# Shaping a minibinder around a tryptophan of YfaX

A tryptophan sits in a loop between a strand and a helix of YfaX, an HTH-type transcriptional regulator from Enterobacterales. An 89-residue minibinder is modelled against this ring and the surface around it. All structures and binding changes here come from a computational model, and none is measured.

Target sequence: MLESTKVPALTRAIEILNLIGRIGPCSAATIIAELGIPKSTVYLLLGELKKQRFISMDNQDNYCLWTKLVELAGQALSKMDLRELARPRLTRLME

Starting binder: DDDDDDADDAARRLANALAKLLKMAIPSFARSEEEVDDPAAKNFVRVFRFLSSSQKRKIAKELEKVAKTSKQPLIKELYEELKKIVEAQ

Predicted complex (target, then binder):
């Protein structure tokens, strides 16, 4: 919640990303209305998120999630031991 | 027994979420004002390799539609890499 955060700009940026993920591409006006964040703050955050490639603007002036998310997912997978995710956990039960 | 089923279930749920992520990204490749860059394409392939065989075929088919009309050489290269991976299965 915004009231419980010490880093409001980060919290608000995360809320914007979560909103776009939930409802799909949406306009700045929709983001302002849904989150109740001041207009000037929303535009500053959208600018930074777009600069960092977390979002992009489509040809209808809607913001959509963009390639930084794919990049982070691929990087996370490359560091993950996927065999640990599938490894049986029966040792204690079988003894 | 439940531990083995839980691990397989977790891997399947992760593959499903990653497939949805790639499916969400593909239409944006055609519509975005910005170009896909090398790190994005590289990690797209990493995510793609985690998917099931049927998910890979579906994602490659969807990217093919975008690659046919894209002006970005990297999107065409990305499609060719996905096609190669699918054909090797």
């Amino acid at each position: 919640m915004l009231e419980s955060t010490k880093v409001p700009a980060l919290t608000r940026a995360i809320e914007i990303l979560n909103l776009i993920g939930r409802i799909g591409p949406c306009s700045a006006a929709t983001i302002i209305a849904e989150l109740g964040i001041p207009k000037s703050t929303v535009y500053l955050l959208l600018g930074e998120l777009k600069k960092q490639r977390f979002i992009s603007m489509d040809n209808q002036d809607n913001y959509c999630l963009w390639t930084k998310l794919v990049e982070l997912a691929g990087q996370a997978l490359s560091k993950m031991d996927l065999r640990e995710l599938a490894r049986p956990r029966l040792t204690r039960l079988m003894e | 027994d439940d531990d083995d089923d839980d691990a397989d279930d977790a891997a399947r749920r992760l593959a499903n979420a990653l497939a949805k992520l790639l499916k969400m990204a593909i239409p944006s490749f055609a519509r975005s004002e910005e170009e896909v860059d090398d790190p994005a394409a590289k990690n797209f392939v990493r995510v793609f390799r985690f998917l099931s065989s049927s998910q890979k075929r579906k994602i490659a088919k969807e990217l093919e539609k975008v690659a046919k009309t894209s002006k970005q050489p990297l999107i065409k290269e990305l499609y060719e890499e996905l096609k190669k991976i699918v054909e090797a299965q």

The binder's first two helices lie against target residues including V70, G74 and L77. The acidic loop joining them passes over target W66 and pairs with target K50 and R53. Each mutant is made from the running best and compared with it, beginning with the starting binder.

## L14V+L22M

When L14V+L22M is applied, binding should weaken sharply. In the binder's first helix, L14 grazes target L77, M80 and L85, while L22 rests on target V70. The mutant has no reliable pose, and neither mutation can be blamed alone.

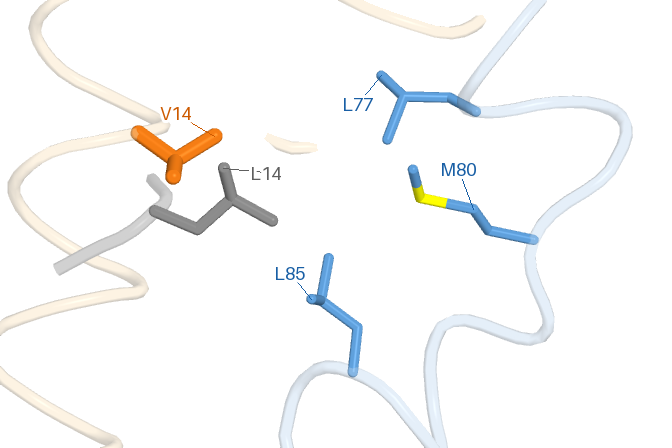
L14V near target L77, M80 and L85, with the old side chain gray, the new one orange and target residues blue. In every panel, a dashed line is a polar contact in that particular model; only those that persist from model to model count as bonds in the text.

## F29A+E34K

Predicted binding under F29A+E34K is impaired. Binder F29 lies against target W66, and E34 hydrogen-bonds to that ring while forming salt bridges with target K50 and R53. No dependable pose emerges. Losing the aromatic ring or placing lysine among positive charges could each be responsible.

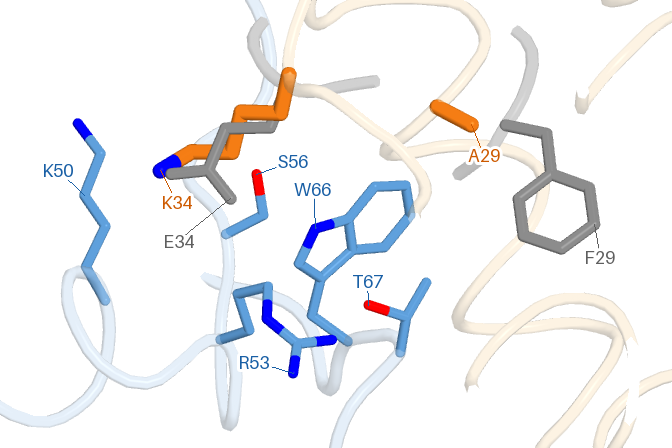
F29A+E34K with target K50, R53, S56, W66 and T67.

## D3Y

The D3Y mutant is predicted to bind about as well as the running best. Near the binder's N-terminus, aspartate only brushes target R89, and tyrosine finds no lasting partner. The mutation is not kept.

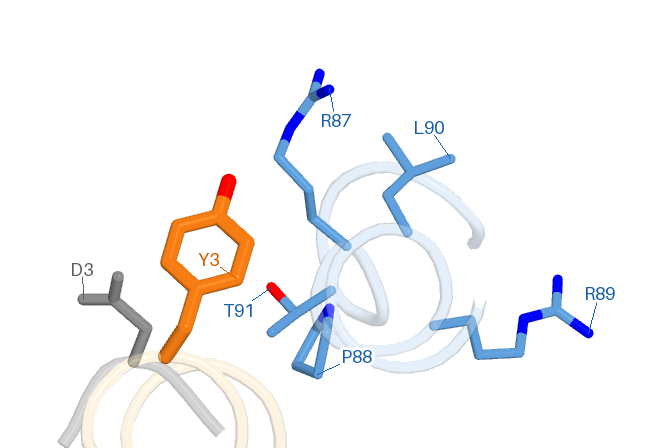
D3Y beside target R87 through T91.

## R46N

Per the model, R46N greatly impairs recognition. Arginine on the binder's second helix lies across target G74 and S78. The shorter asparagine may cover this patch poorly, but without a trustworthy pose the cause is uncertain.

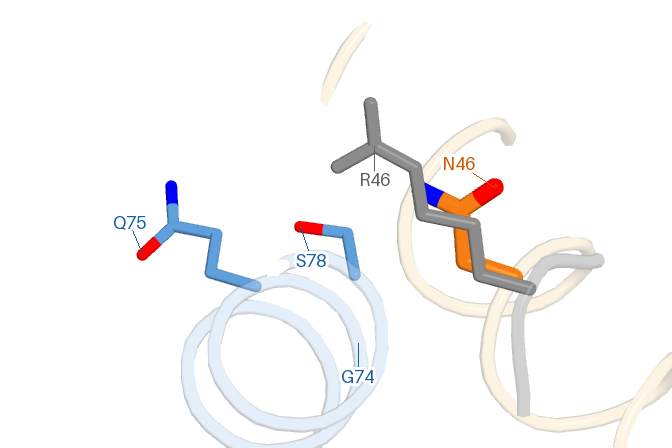
R46N laid onto the earlier pose, with target G74, Q75 and S78.

## L22W+R46L

With L22W+R46L, binding is expected to fall far below the running best. Tryptophan may crowd target V70, and leucine replaces the long arginine over target G74 and S78. The model cannot place this mutant confidently, and the two effects cannot be separated.

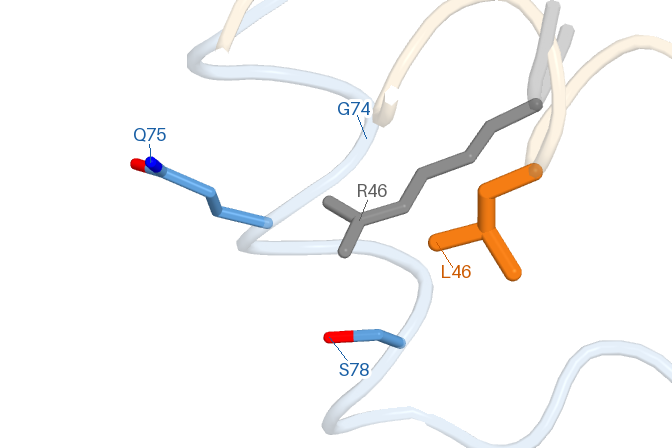
R46L with target G74, Q75 and S78.

## F29Y+E33F

The computed change in binding for F29Y+E33F is a decrease. One mutation adds a hydroxyl to the ring touching target W66. The other puts an aromatic group where the binder's loop makes a backbone hydrogen bond with target M57. No secure pose shows which matters, and the starting binder remains the running best.

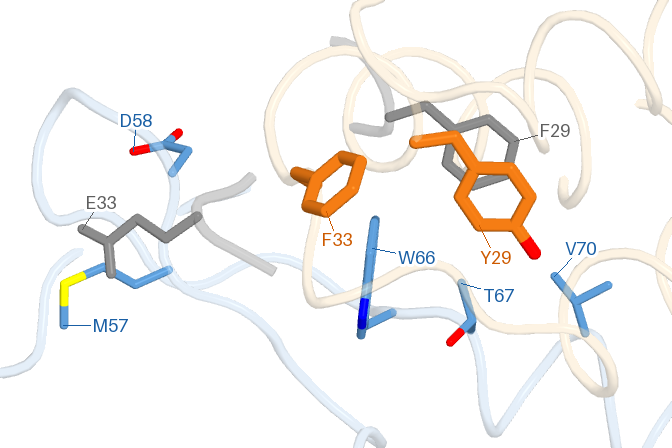
F29Y+E33F laid onto the earlier pose, with target M57, D58, W66, T67 and V70.

## S28N

When S28N is applied, binding should strengthen greatly. Serine, late in the binder's first helix, rests against target W66. Asparagine keeps that contact, reaches target C64 and hydrogen-bonds to the backbone of target L65. Its amide plausibly anchors the helix to the target's strand. Binder R31 also gains packing against target P25 and C64, although binder L22 loses target V70. This mutant becomes the running best.

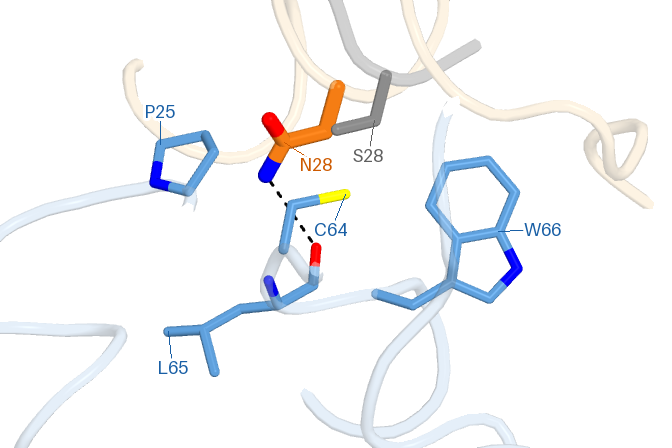
S28N with target P25, C64, L65 and W66.

## A25I

Predicted binding under A25I is improved. One helical turn from binder N28, alanine scarcely reaches target V70. Isoleucine sits against target L65, W66 and V70, apparently filling a hydrophobic space that a methyl group leaves open. Binder L22 and N43 also gain contact with target V70. A25I joins S28N in the running best.

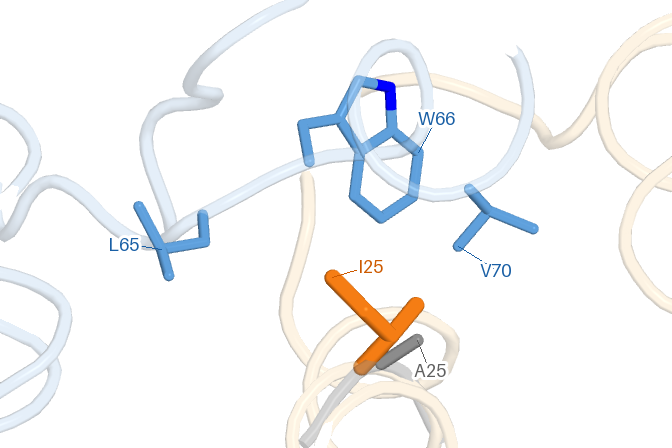
A25I with target L65, W66 and V70.

## D1S

The D1S mutant is predicted to bind much as before. Neither side chain at the binder's first position holds a contact with the target, and the mutation is set aside.

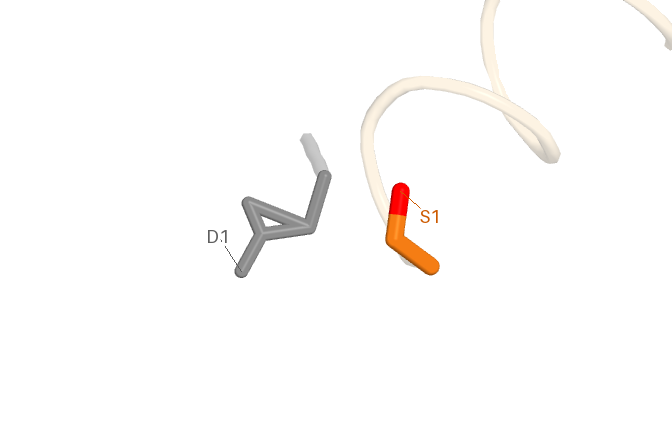
D1S, with the old binder laid onto the new pose and no target residue close enough to draw.

## L21M+E33Y

Per the model, L21M+E33Y probably leaves recognition intact. Methionine keeps leucine's contacts with target L69 and V70 and adds A73. Tyrosine retains the backbone hydrogen bond to target M57 while its packing moves to target D58 and N59. Binder A7 loses target A86. The exchange brings no net gain and is not kept.

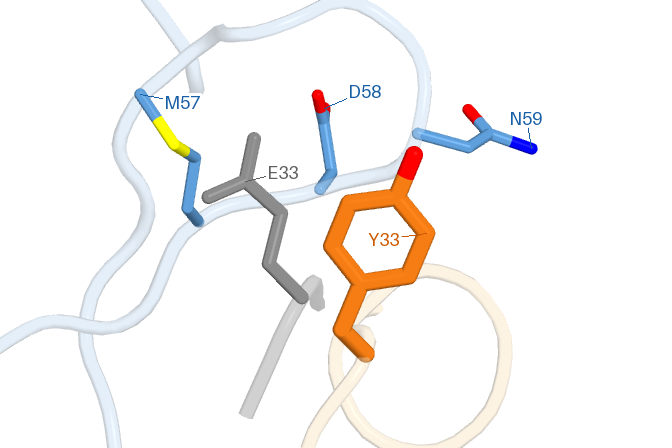
E33Y with target M57, D58 and N59.

## A11R

With A11R, binding is expected to stay level. Alanine in the binder's first helix grazes target L85, and arginine only skims L82 and L85, so its extra length appears to add little. The running best stands.

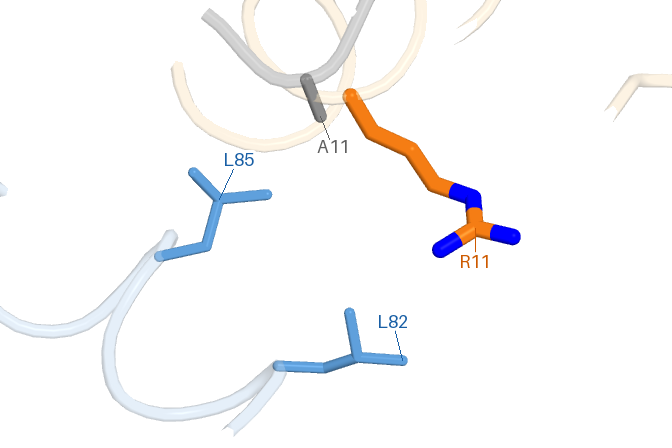
A11R with target L82 and L85.

## A11E

The computed binding for A11E is essentially unchanged. Glutamate gives up the faint contact with target L85. Tolerance of either charge suggests that this position lies at the rim of the interface. Alanine stays.

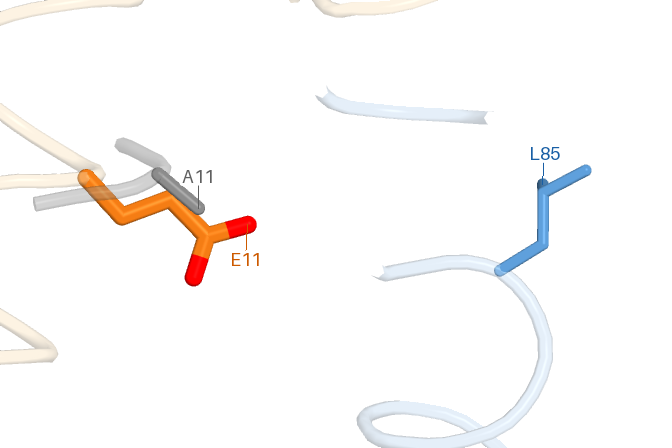
A11E near target L85.

## R46E

When R46E is applied, binding should remain about the same. Glutamate only brushes target G74 and L77, where arginine packs against G74 and S78. A positive charge therefore seems dispensable here. The contacts do not explain the contrast with R46N, though the binder now carries S28N and A25I, which may make it more tolerant. Arginine is retained.

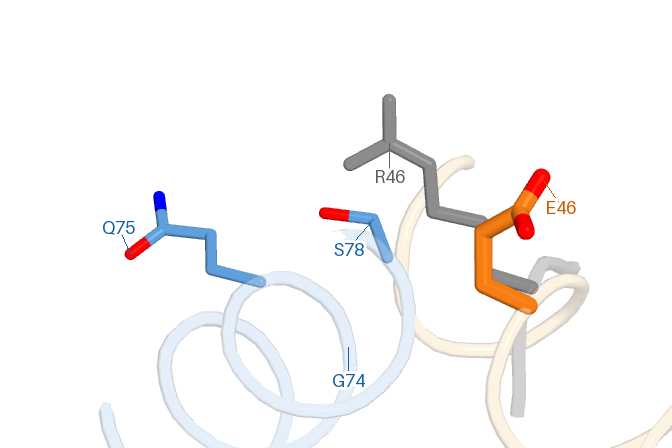
R46E with target G74, Q75 and S78.

## L14F+S32G

Predicted binding under L14F+S32G is severely impaired. Phenylalanine rests on target L77, where leucine rests on M80. In the binder's loop, glycine loses serine's hydrogen bond to target S56 and its packing on target W66. The pose shifts, and binder V36 also leaves that ring. Added bulk, a looser loop or both could account for the result, and the pair is dropped.

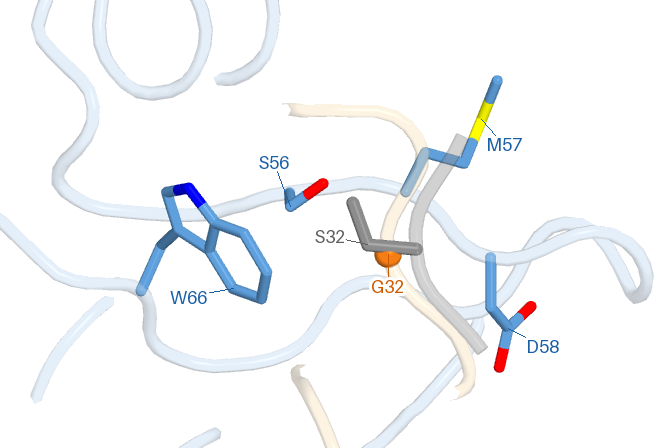
S32G with target S56, M57, D58 and W66.

## E33D+D38E

The E33D+D38E mutant is predicted to bind better. In the binder's loop, the shorter D33 loses the packing and backbone hydrogen bond with target M57, while position 38, in the second helix, has no stable contact before or after. Nearby, binder F29 gains target T67, and binder E34 trades its hydrogen bond to target W66 for one to S56. The loop may settle more favorably, but the contacts give no clear explanation. Both mutations enter the running best, with neither credited alone.

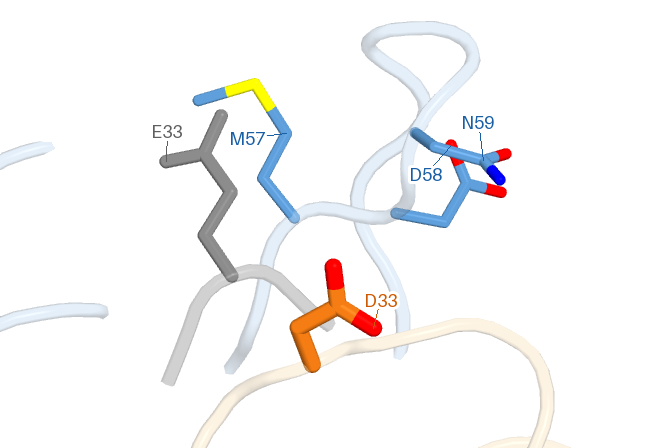
E33D with target M57, D58 and N59.

## D4G+P39E

Per the model, D4G+P39E probably preserves recognition. Binder position 4 stays clear of the target. Glutamate at 39 meets target E71 more fully than proline does, but binder D37 also approaches that negative charge, and binder E35 loses its backbone hydrogen bond to target R53. Gains and losses may cancel, and the pair is not kept.

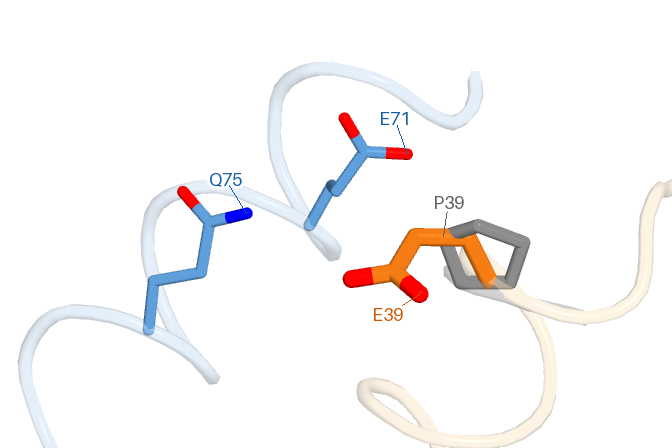
P39E with target E71 and Q75.

## D1S in the E33D+D38E background

With D1S in this background, binding is again expected to stay level. The binder's first residue still has no steady partner on the target, and aspartate remains.

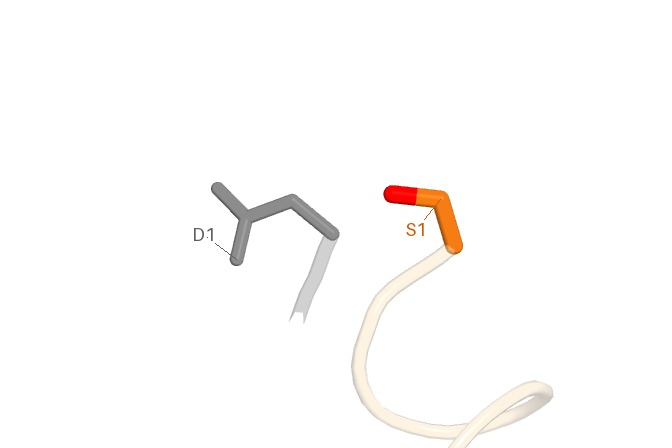
D1S, with the old binder laid onto the new pose and no target residue within drawing range.

## L18I

The computed change in binding for L18I is a decrease. Leucine in the binder's first helix packs against target L77, which isoleucine hardly reaches. Branching nearer the backbone probably fits this spot less well, despite equal size. Binder D33 gains bonds to target K50 and M57, but binder R31 loses target P25 and binder E34 its bond to target S56. Leucine stays.

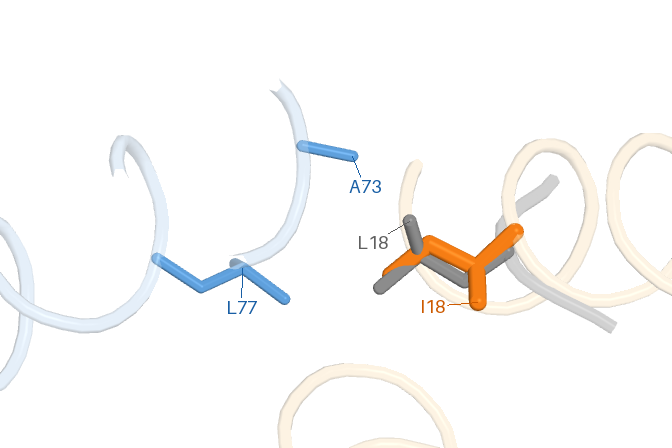
L18I with target A73 and L77.

## N43Q

When N43Q is applied, binding should be about unchanged. Both amides, on the binder's second helix, lie against target E71 and G74 and hydrogen-bond to the backbone of target Q75. Glutamine adds packing on that residue, but binder V47 loses target L77. Either length seems to serve, and asparagine is retained.

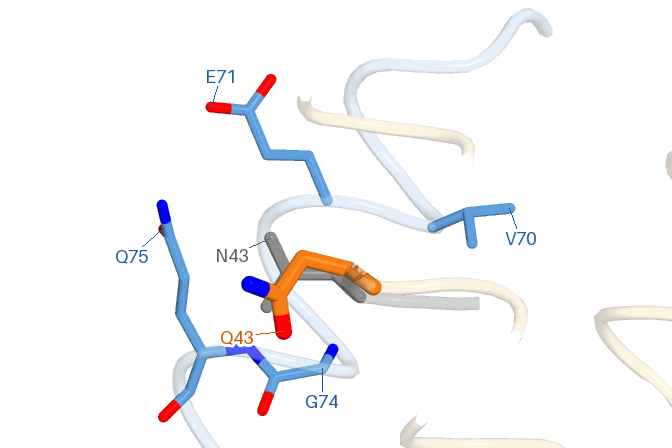
N43Q with target V70, E71, G74 and Q75.

## The resulting complex

The best design carries A25I+S28N+E33D+D38E. It is predicted to bind far better than the starting binder, with a confidently modelled interface.

Final binder: DDDDDDADDAARRLANALAKLLKMIIPNFARSDEEVDEPAAKNFVRVFRFLSSSQKRKIAKELEKVAKTSKQPLIKELYEELKKIVEAQ

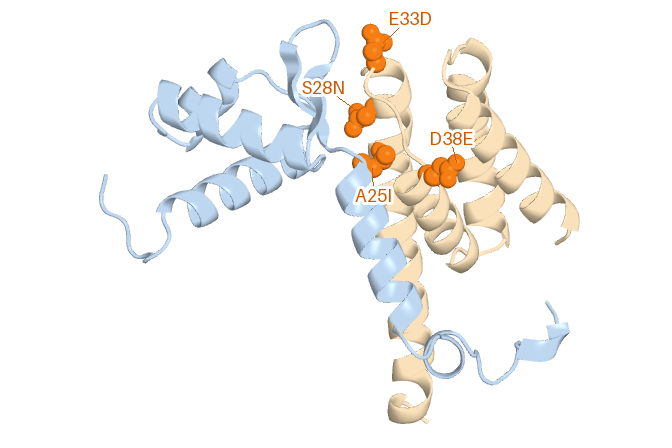
The whole final complex, with the target pale blue, the binder pale orange and side chains that differ from the start as orange spheres.

## What YfaX wants from a binder

The predictions favor close packing around target W66. The clearest gains come from asparagine at binder position 28, bonding to the backbone of target L65, and isoleucine at 25, against target L65, W66 and V70. Binder F29, S32, E34 and V36 complete the surroundings of the ring, while E34 and D37 supply negative charges for target R53. The pair D33 and E38 is also favored, for unclear reasons.

Along the target's helices, the modelled interface rests on hydrophobic binder residues: L21, L22 and F44 at target V70, and L18, V47 and F50 at target L77. Either amide suits binder position 43. Position 46 accepts arginine or, in the improved background, glutamate. The mutations tried at binder positions 1, 3, 4 and 11 offer no predicted gain.

The predictions argue against L18I and, at least in the starting binder, R46N. They also disfavor L14V+L22M, F29A+E34K, L22W+R46L, F29Y+E33F and L14F+S32G, although each of these warnings applies to the pair rather than to either mutation alone.